# Side-chain recognition between a minibinder and a TetR family regulator

The target was a transcriptional regulator of the TetR family.

Target sequence: MVRQVRAVRTRRALVRAAAEVFAEDGYALASLPVISRRAGVSTGALHFHFPSKDLLAREVEAAATVSVQRLVVREGAGGGGLQLLVDVSRDLVAALAVDPVLRAGFELGGDPSRKSAEGPGRWWCEWVHALLREAQGAGELARGVSPEAAAVAVVASVAGFGRLASRHRVRSSSRLLEQFWALLLPGLAAPSRRPPVLPGPRAAGTDRTPR

Starting minibinder sequence: GDDERARIYRSLAILRAALQMVEEMLAKYRADSGREDARLLHEEVRELREDYAEVMKRHAGEDVDVDSDDDDEVQLERAIEGLTAFIERLERRL

All structures and outcomes described here were computed rather than measured, and they remain unverified predictions.

## The two contact helices

The first substitution, A17H, lay in binder helix 1, where Ala17 rested against target Val72 and Trp123. The variant's predicted grip on the target loosened sharply. No reliable bound arrangement emerged, so the likely explanation rests on the original contacts: an imidazole ring probably could not fit a space suited to a methyl group. The starting design was retained.

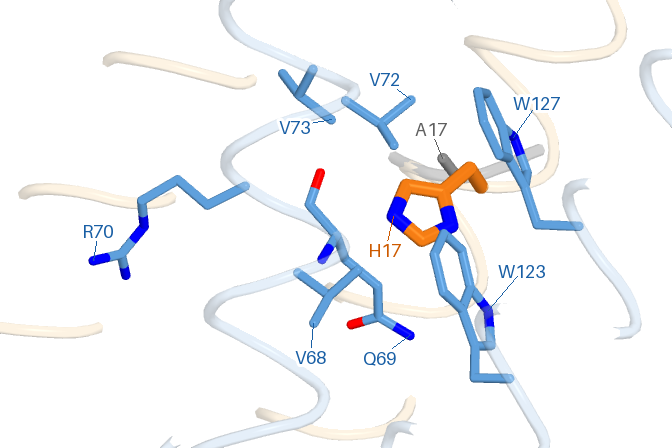
A17H laid onto the earlier design's pose near target Val72 and Trp123, with the old side chain gray, the new one orange and target residues blue. Throughout, dashed lines are the polar contacts of just the one model drawn; only those that persist from model to model count as bonds in the text.

In binder helix 2, L40Y replaced a leucine that touched target Val8. This variant was predicted to be a stronger binder than the starting design. Tyr40 kept the Val8 contact and also lay against target Arg11, forming a hydrogen bond to it. A longer, hydroxyl-tipped side chain plausibly suited this partly nonpolar, partly charged surface. L40Y was carried forward.

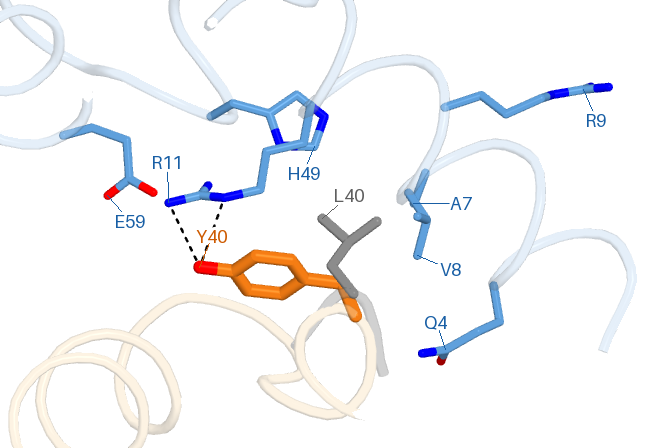
L40Y with target Val8, Arg11 and their neighbours.

The R58K variant, built from the best design so far, changed a helix 2 arginine that hydrogen-bonded to the backbone of target Ala77. Its modelled binding was neither stronger nor weaker. Lysine still touched Ala77 but lacked the hydrogen bond, which suggested that the bond contributed little. Arg58 stayed.

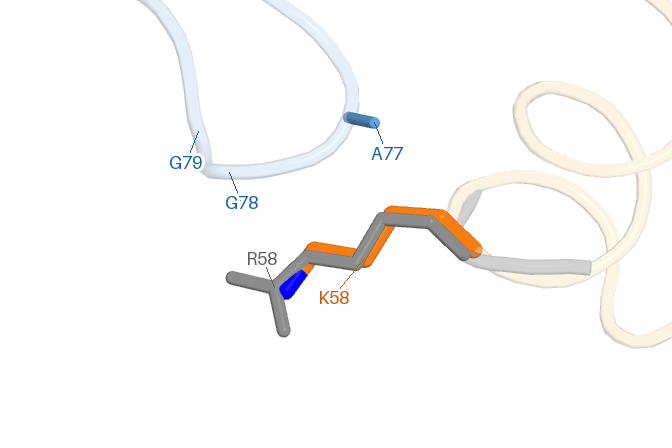
R58K beside target Ala77, Gly78 and Gly79.

E43K reversed the charge of a helix 2 residue with no persistent target contact. Computationally, this binder bound comparably to the best design so far. Lys43 found no lasting partner either, which probably explains the tolerance, and the substitution was set aside.

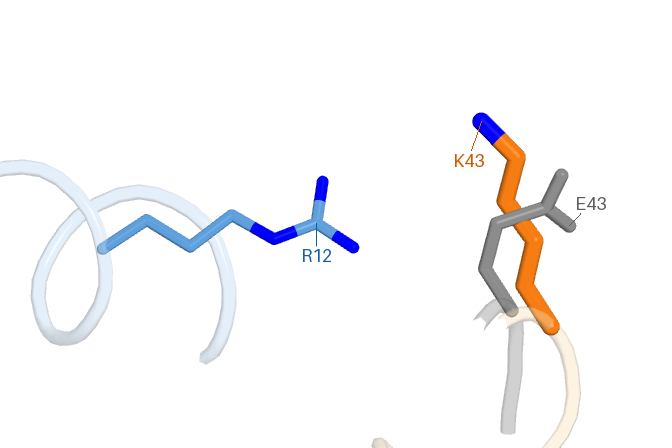
E43K shown with target Arg12.

Back in helix 1, R16L replaced an arginine that formed a salt bridge with target Glu134. Put simply, the binder was predicted to stick far less tightly, and it could not be placed on the target with confidence. Leucine cannot pair with a carboxylate, so loss of the salt bridge was the likely cause. Arg16 was kept.

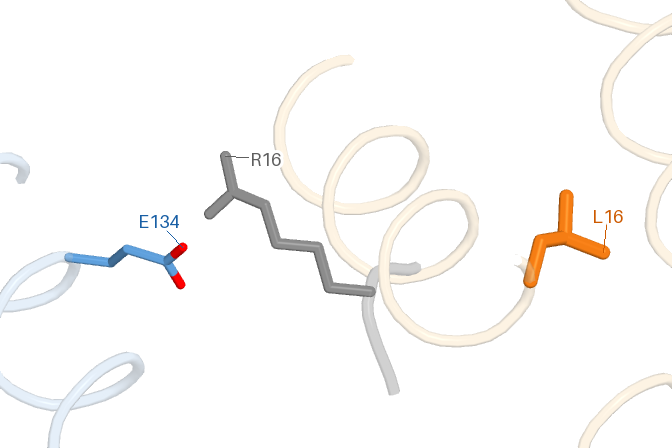
R16L laid onto the earlier design's pose, opposite target Glu134.

## Loops on either side of the interface

E36D shortened a glutamate in the binder loop between helices 1 and 2, where it grazed target Phe48. The predicted grip neither tightened nor loosened. Asp36 formed a salt bridge with target Arg11, but this pairing may have barely repaid the cost of displacing water from the charges. It was not adopted.

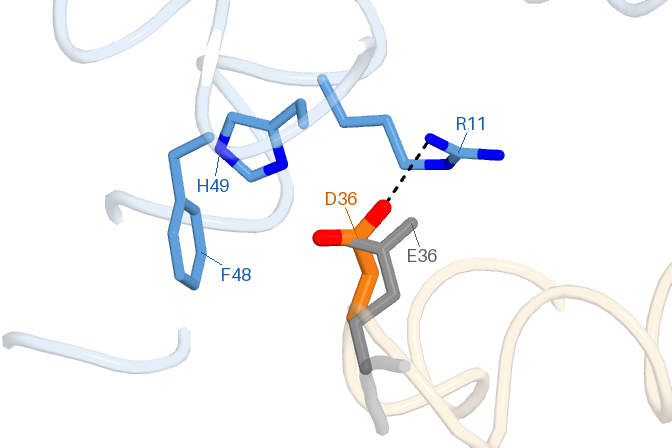
E36D near target Arg11, Phe48 and His49.

I14Y altered a helix 1 isoleucine nestled against target Leu84 and the target loop residue Gly76. The variant was predicted to be a much weaker binder than the best design so far. Tyr14 touched target Val72, Leu84 and Glu75 through Ala77, and hydrogen-bonded to the Gly76 backbone. However, the binder shifted. Despite some new contacts elsewhere, its Ala13 backbone lost a hydrogen bond to target Trp127, and its Glu24 left target Val66. The bulky ring probably levered the helix out of place, so Ile14 stayed.

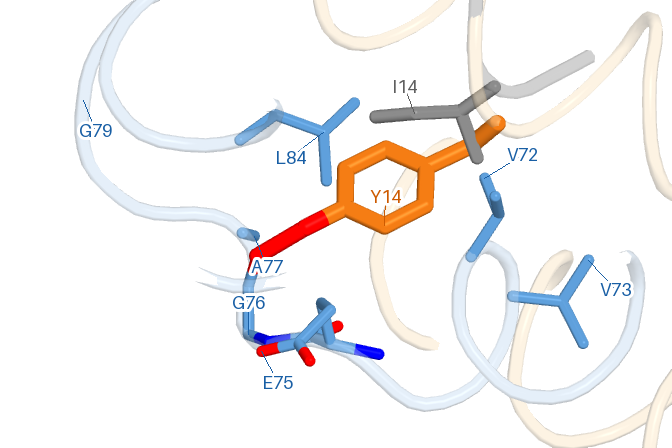
I14Y among target Val72, Glu75, Gly76, Ala77 and Leu84.

## Helix 2 and the loop leading into it

The R39A variant trimmed a binder arginine that only brushed target Gln4. Against the best design so far, it was the stronger binder in the prediction. Ala39 settled against Gln4 and the binder moved. Its Arg10 traded a salt bridge with target Glu140 for one with Glu75 and gained hydrogen bonds to the target backbone at Gly76 and Gly78. Removing a long, little-used side chain may have allowed better seating along the interface. R39A was carried forward with L40Y.

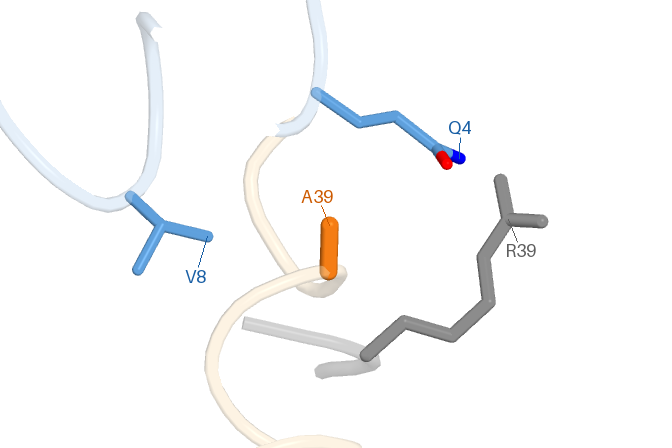
R39A beside target Gln4 and Val8.

L48R replaced a binder leucine in glancing contact with target Arg70. Computationally, the variant bound favorably compared with the best design so far. The local contacts did not explain this: Arg48 lay near the like charge of Arg70, which lost its salt bridge to binder Glu47. The benefit may have arisen elsewhere, since binder Asp3 paired with target Arg193, and binder Arg7 and Ala18 reached target Gly78 and Val73, respectively. L48R was also carried forward.

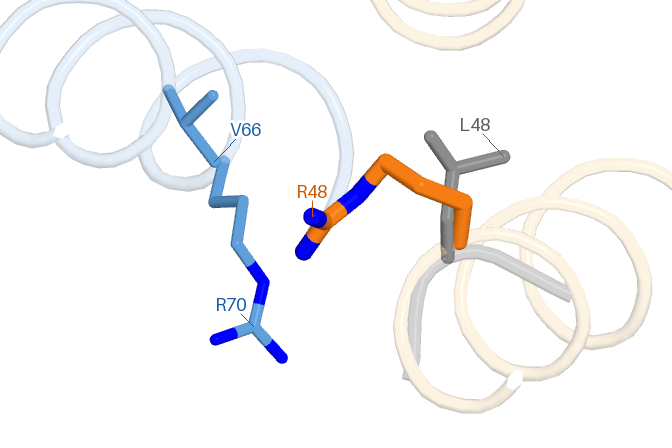
L48R with target Val66 and Arg70.

V55A shrank a binder valine that leaned on target Val73. The binder was expected to stick about as tightly as before. Ala55 scarcely reached Val73, while binder Arg48 moved from target Arg70 to Val66. Either the valine contact mattered little or the eased repulsion offset its loss. Val55 stayed.

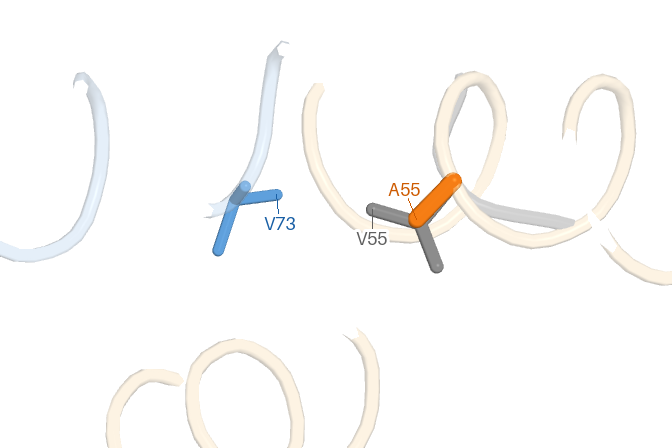
V55A opposite target Val73.

In the binder loop, R35K replaced an arginine that skimmed target His49. The modelled grip was essentially unchanged. Lys35 had no consistent partner, although binder Asp37 gained a salt bridge with target Arg11. Position 35 seemed too peripheral for this conservative exchange to matter, and arginine was retained.

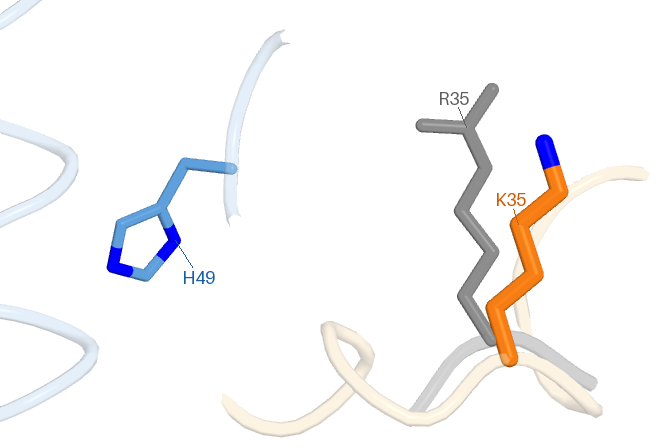
R35K near target His49.

D51E lengthened a helix 2 aspartate that lay against target Arg70 in a salt bridge. In predicted binding, the variant was no different from the best design so far. Glu51 kept the bridge and binder Glu47 regained its own, while binder Ala18 and Gln20 lost packing against target Val73 and Trp123, respectively. Either acid apparently served, and Asp51 stayed.

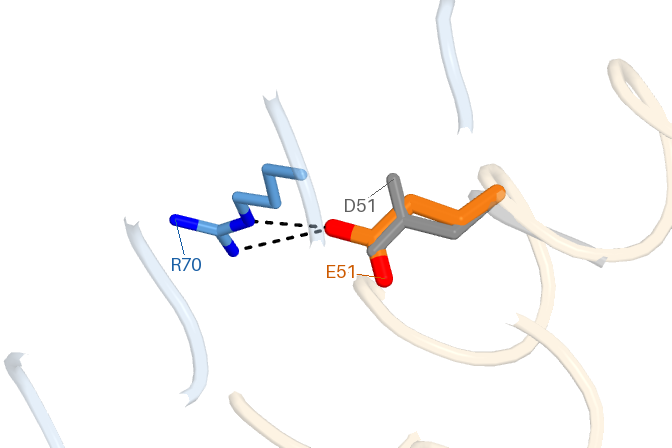
D51E facing target Arg70.

The R58H variant revisited binder Arg58, which by now rested on target Arg74. Its computed binding was neither stronger nor weaker than that of the best design so far. His58 made only faint contact with target Ala77. As with lysine, the result suggested that little depended on this side chain, and the substitution was not kept.

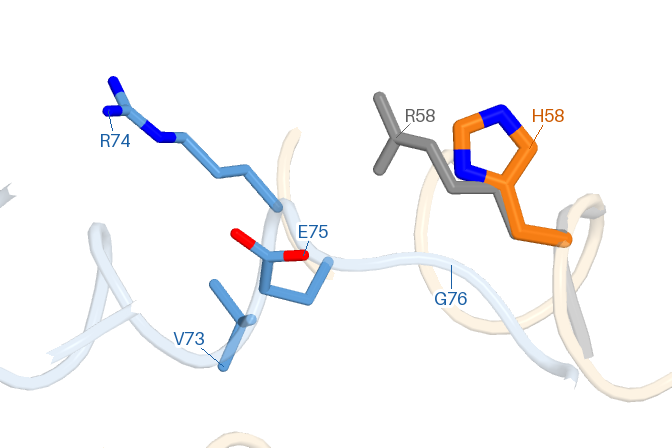
R58H alongside target Val73, Arg74, Glu75 and Gly76.

## Along the face of helix 1

R7N replaced a binder arginine lying against target Gly78. Computationally, the variant bound much like the best design so far. Asn7 kept that contact and hydrogen-bonded to the target backbone at Gly79 and Gly80, while binder Arg10 lost touch with Gly79. The new bonds may simply have replaced bonds to water. Arg7 remained.

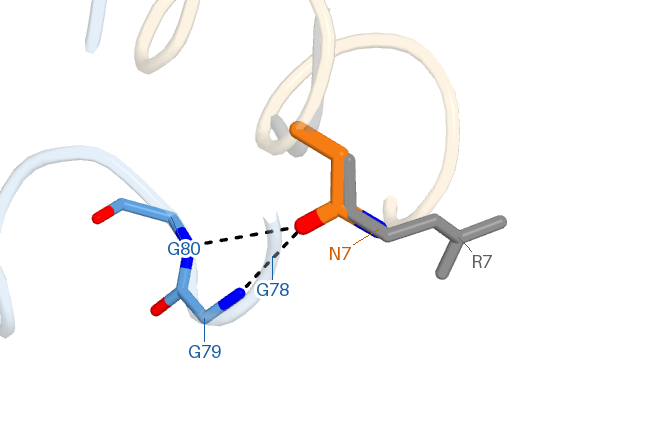
R7N beside target Gly78, Gly79 and Gly80.

Q20T shortened a binder glutamine that both touched and hydrogen-bonded to target Trp123. In short, the binder was predicted to stick as it had before. Thr20 only grazed target Gln69 and Trp123, implying that the glutamine's contacts brought little net benefit. The substitution was not adopted.

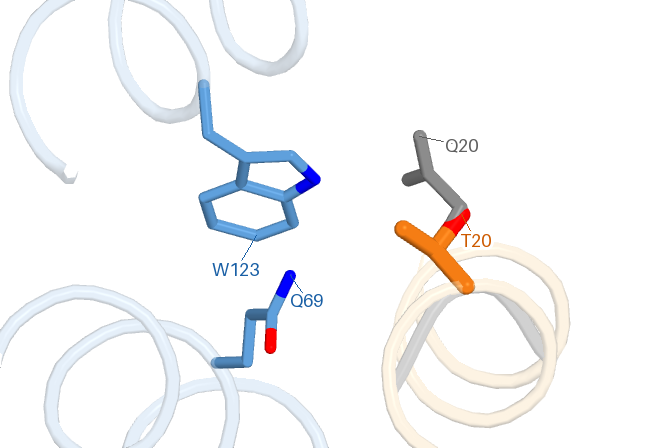
Q20T with target Gln69 and Trp123.

M21S replaced a binder methionine stretched across target Gln69, Arg70 and Val73. The predicted grip became neither tighter nor looser. Ser21 hydrogen-bonded to Gln69, and binder Glu47 again paired with target Arg70, so polar contacts may have compensated for the lost packing. Met21 was kept.

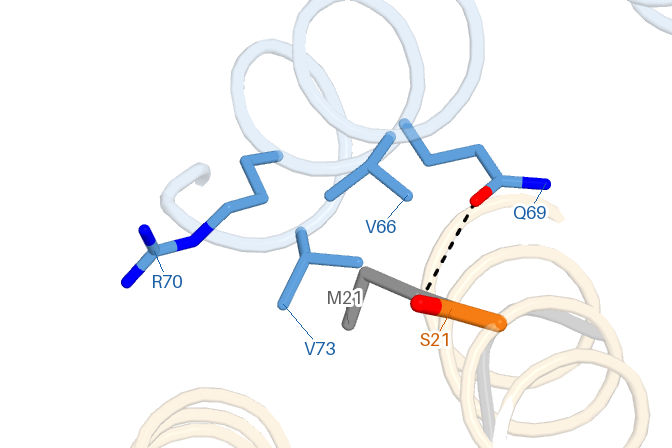
M21S among target Val66, Gln69, Arg70 and Val73.

## The interface as a whole

The best design overall was L40Y+R39A+L48R, which was predicted to bind far better than the starting design.

Final minibinder sequence: GDDERARIYRSLAILRAALQMVEEMLAKYRADSGREDAAYLHEEVRERREDYAEVMKRHAGEDVDVDSDDDDEVQLERAIEGLTAFIERLERRL

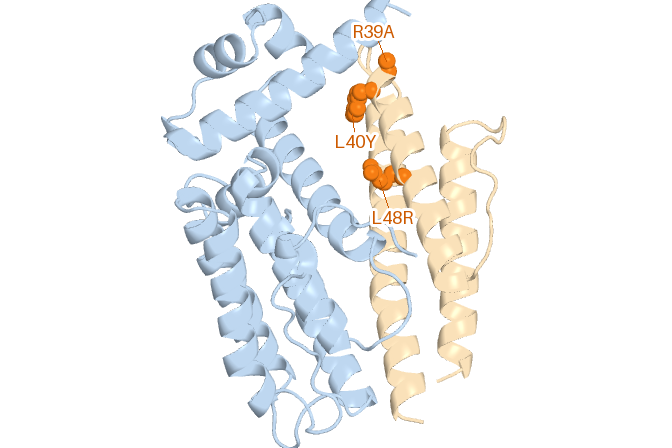
The final complex, with the target pale blue, the binder pale orange and the side chains of L40Y+R39A+L48R as orange spheres.

The predictions favored a binder anchored by helix 1, with a small residue at position 17 against target Val72 and Trp123, an aliphatic isoleucine at 14 against target Leu84, and arginine at 16 to pair with target Glu134. In the best design, binder Arg10 also engaged the target's glycine-rich loop, though its importance was not tested directly. On helix 2, the predictions favored tyrosine at 40 against target Val8 and Arg11, alanine at 39 beside target Gln4 and, for less clear reasons, arginine at 48. Either acid at 51 could pair with target Arg70.

Binder positions 7, 20, 21, 35, 36, 43, 55 and 58 tolerated the substitutions tried, and added hydrogen bonds or salt bridges there brought no predicted gain. What the predictions argued against was a bulky ring at position 14 or 17, or an uncharged leucine in place of Arg16.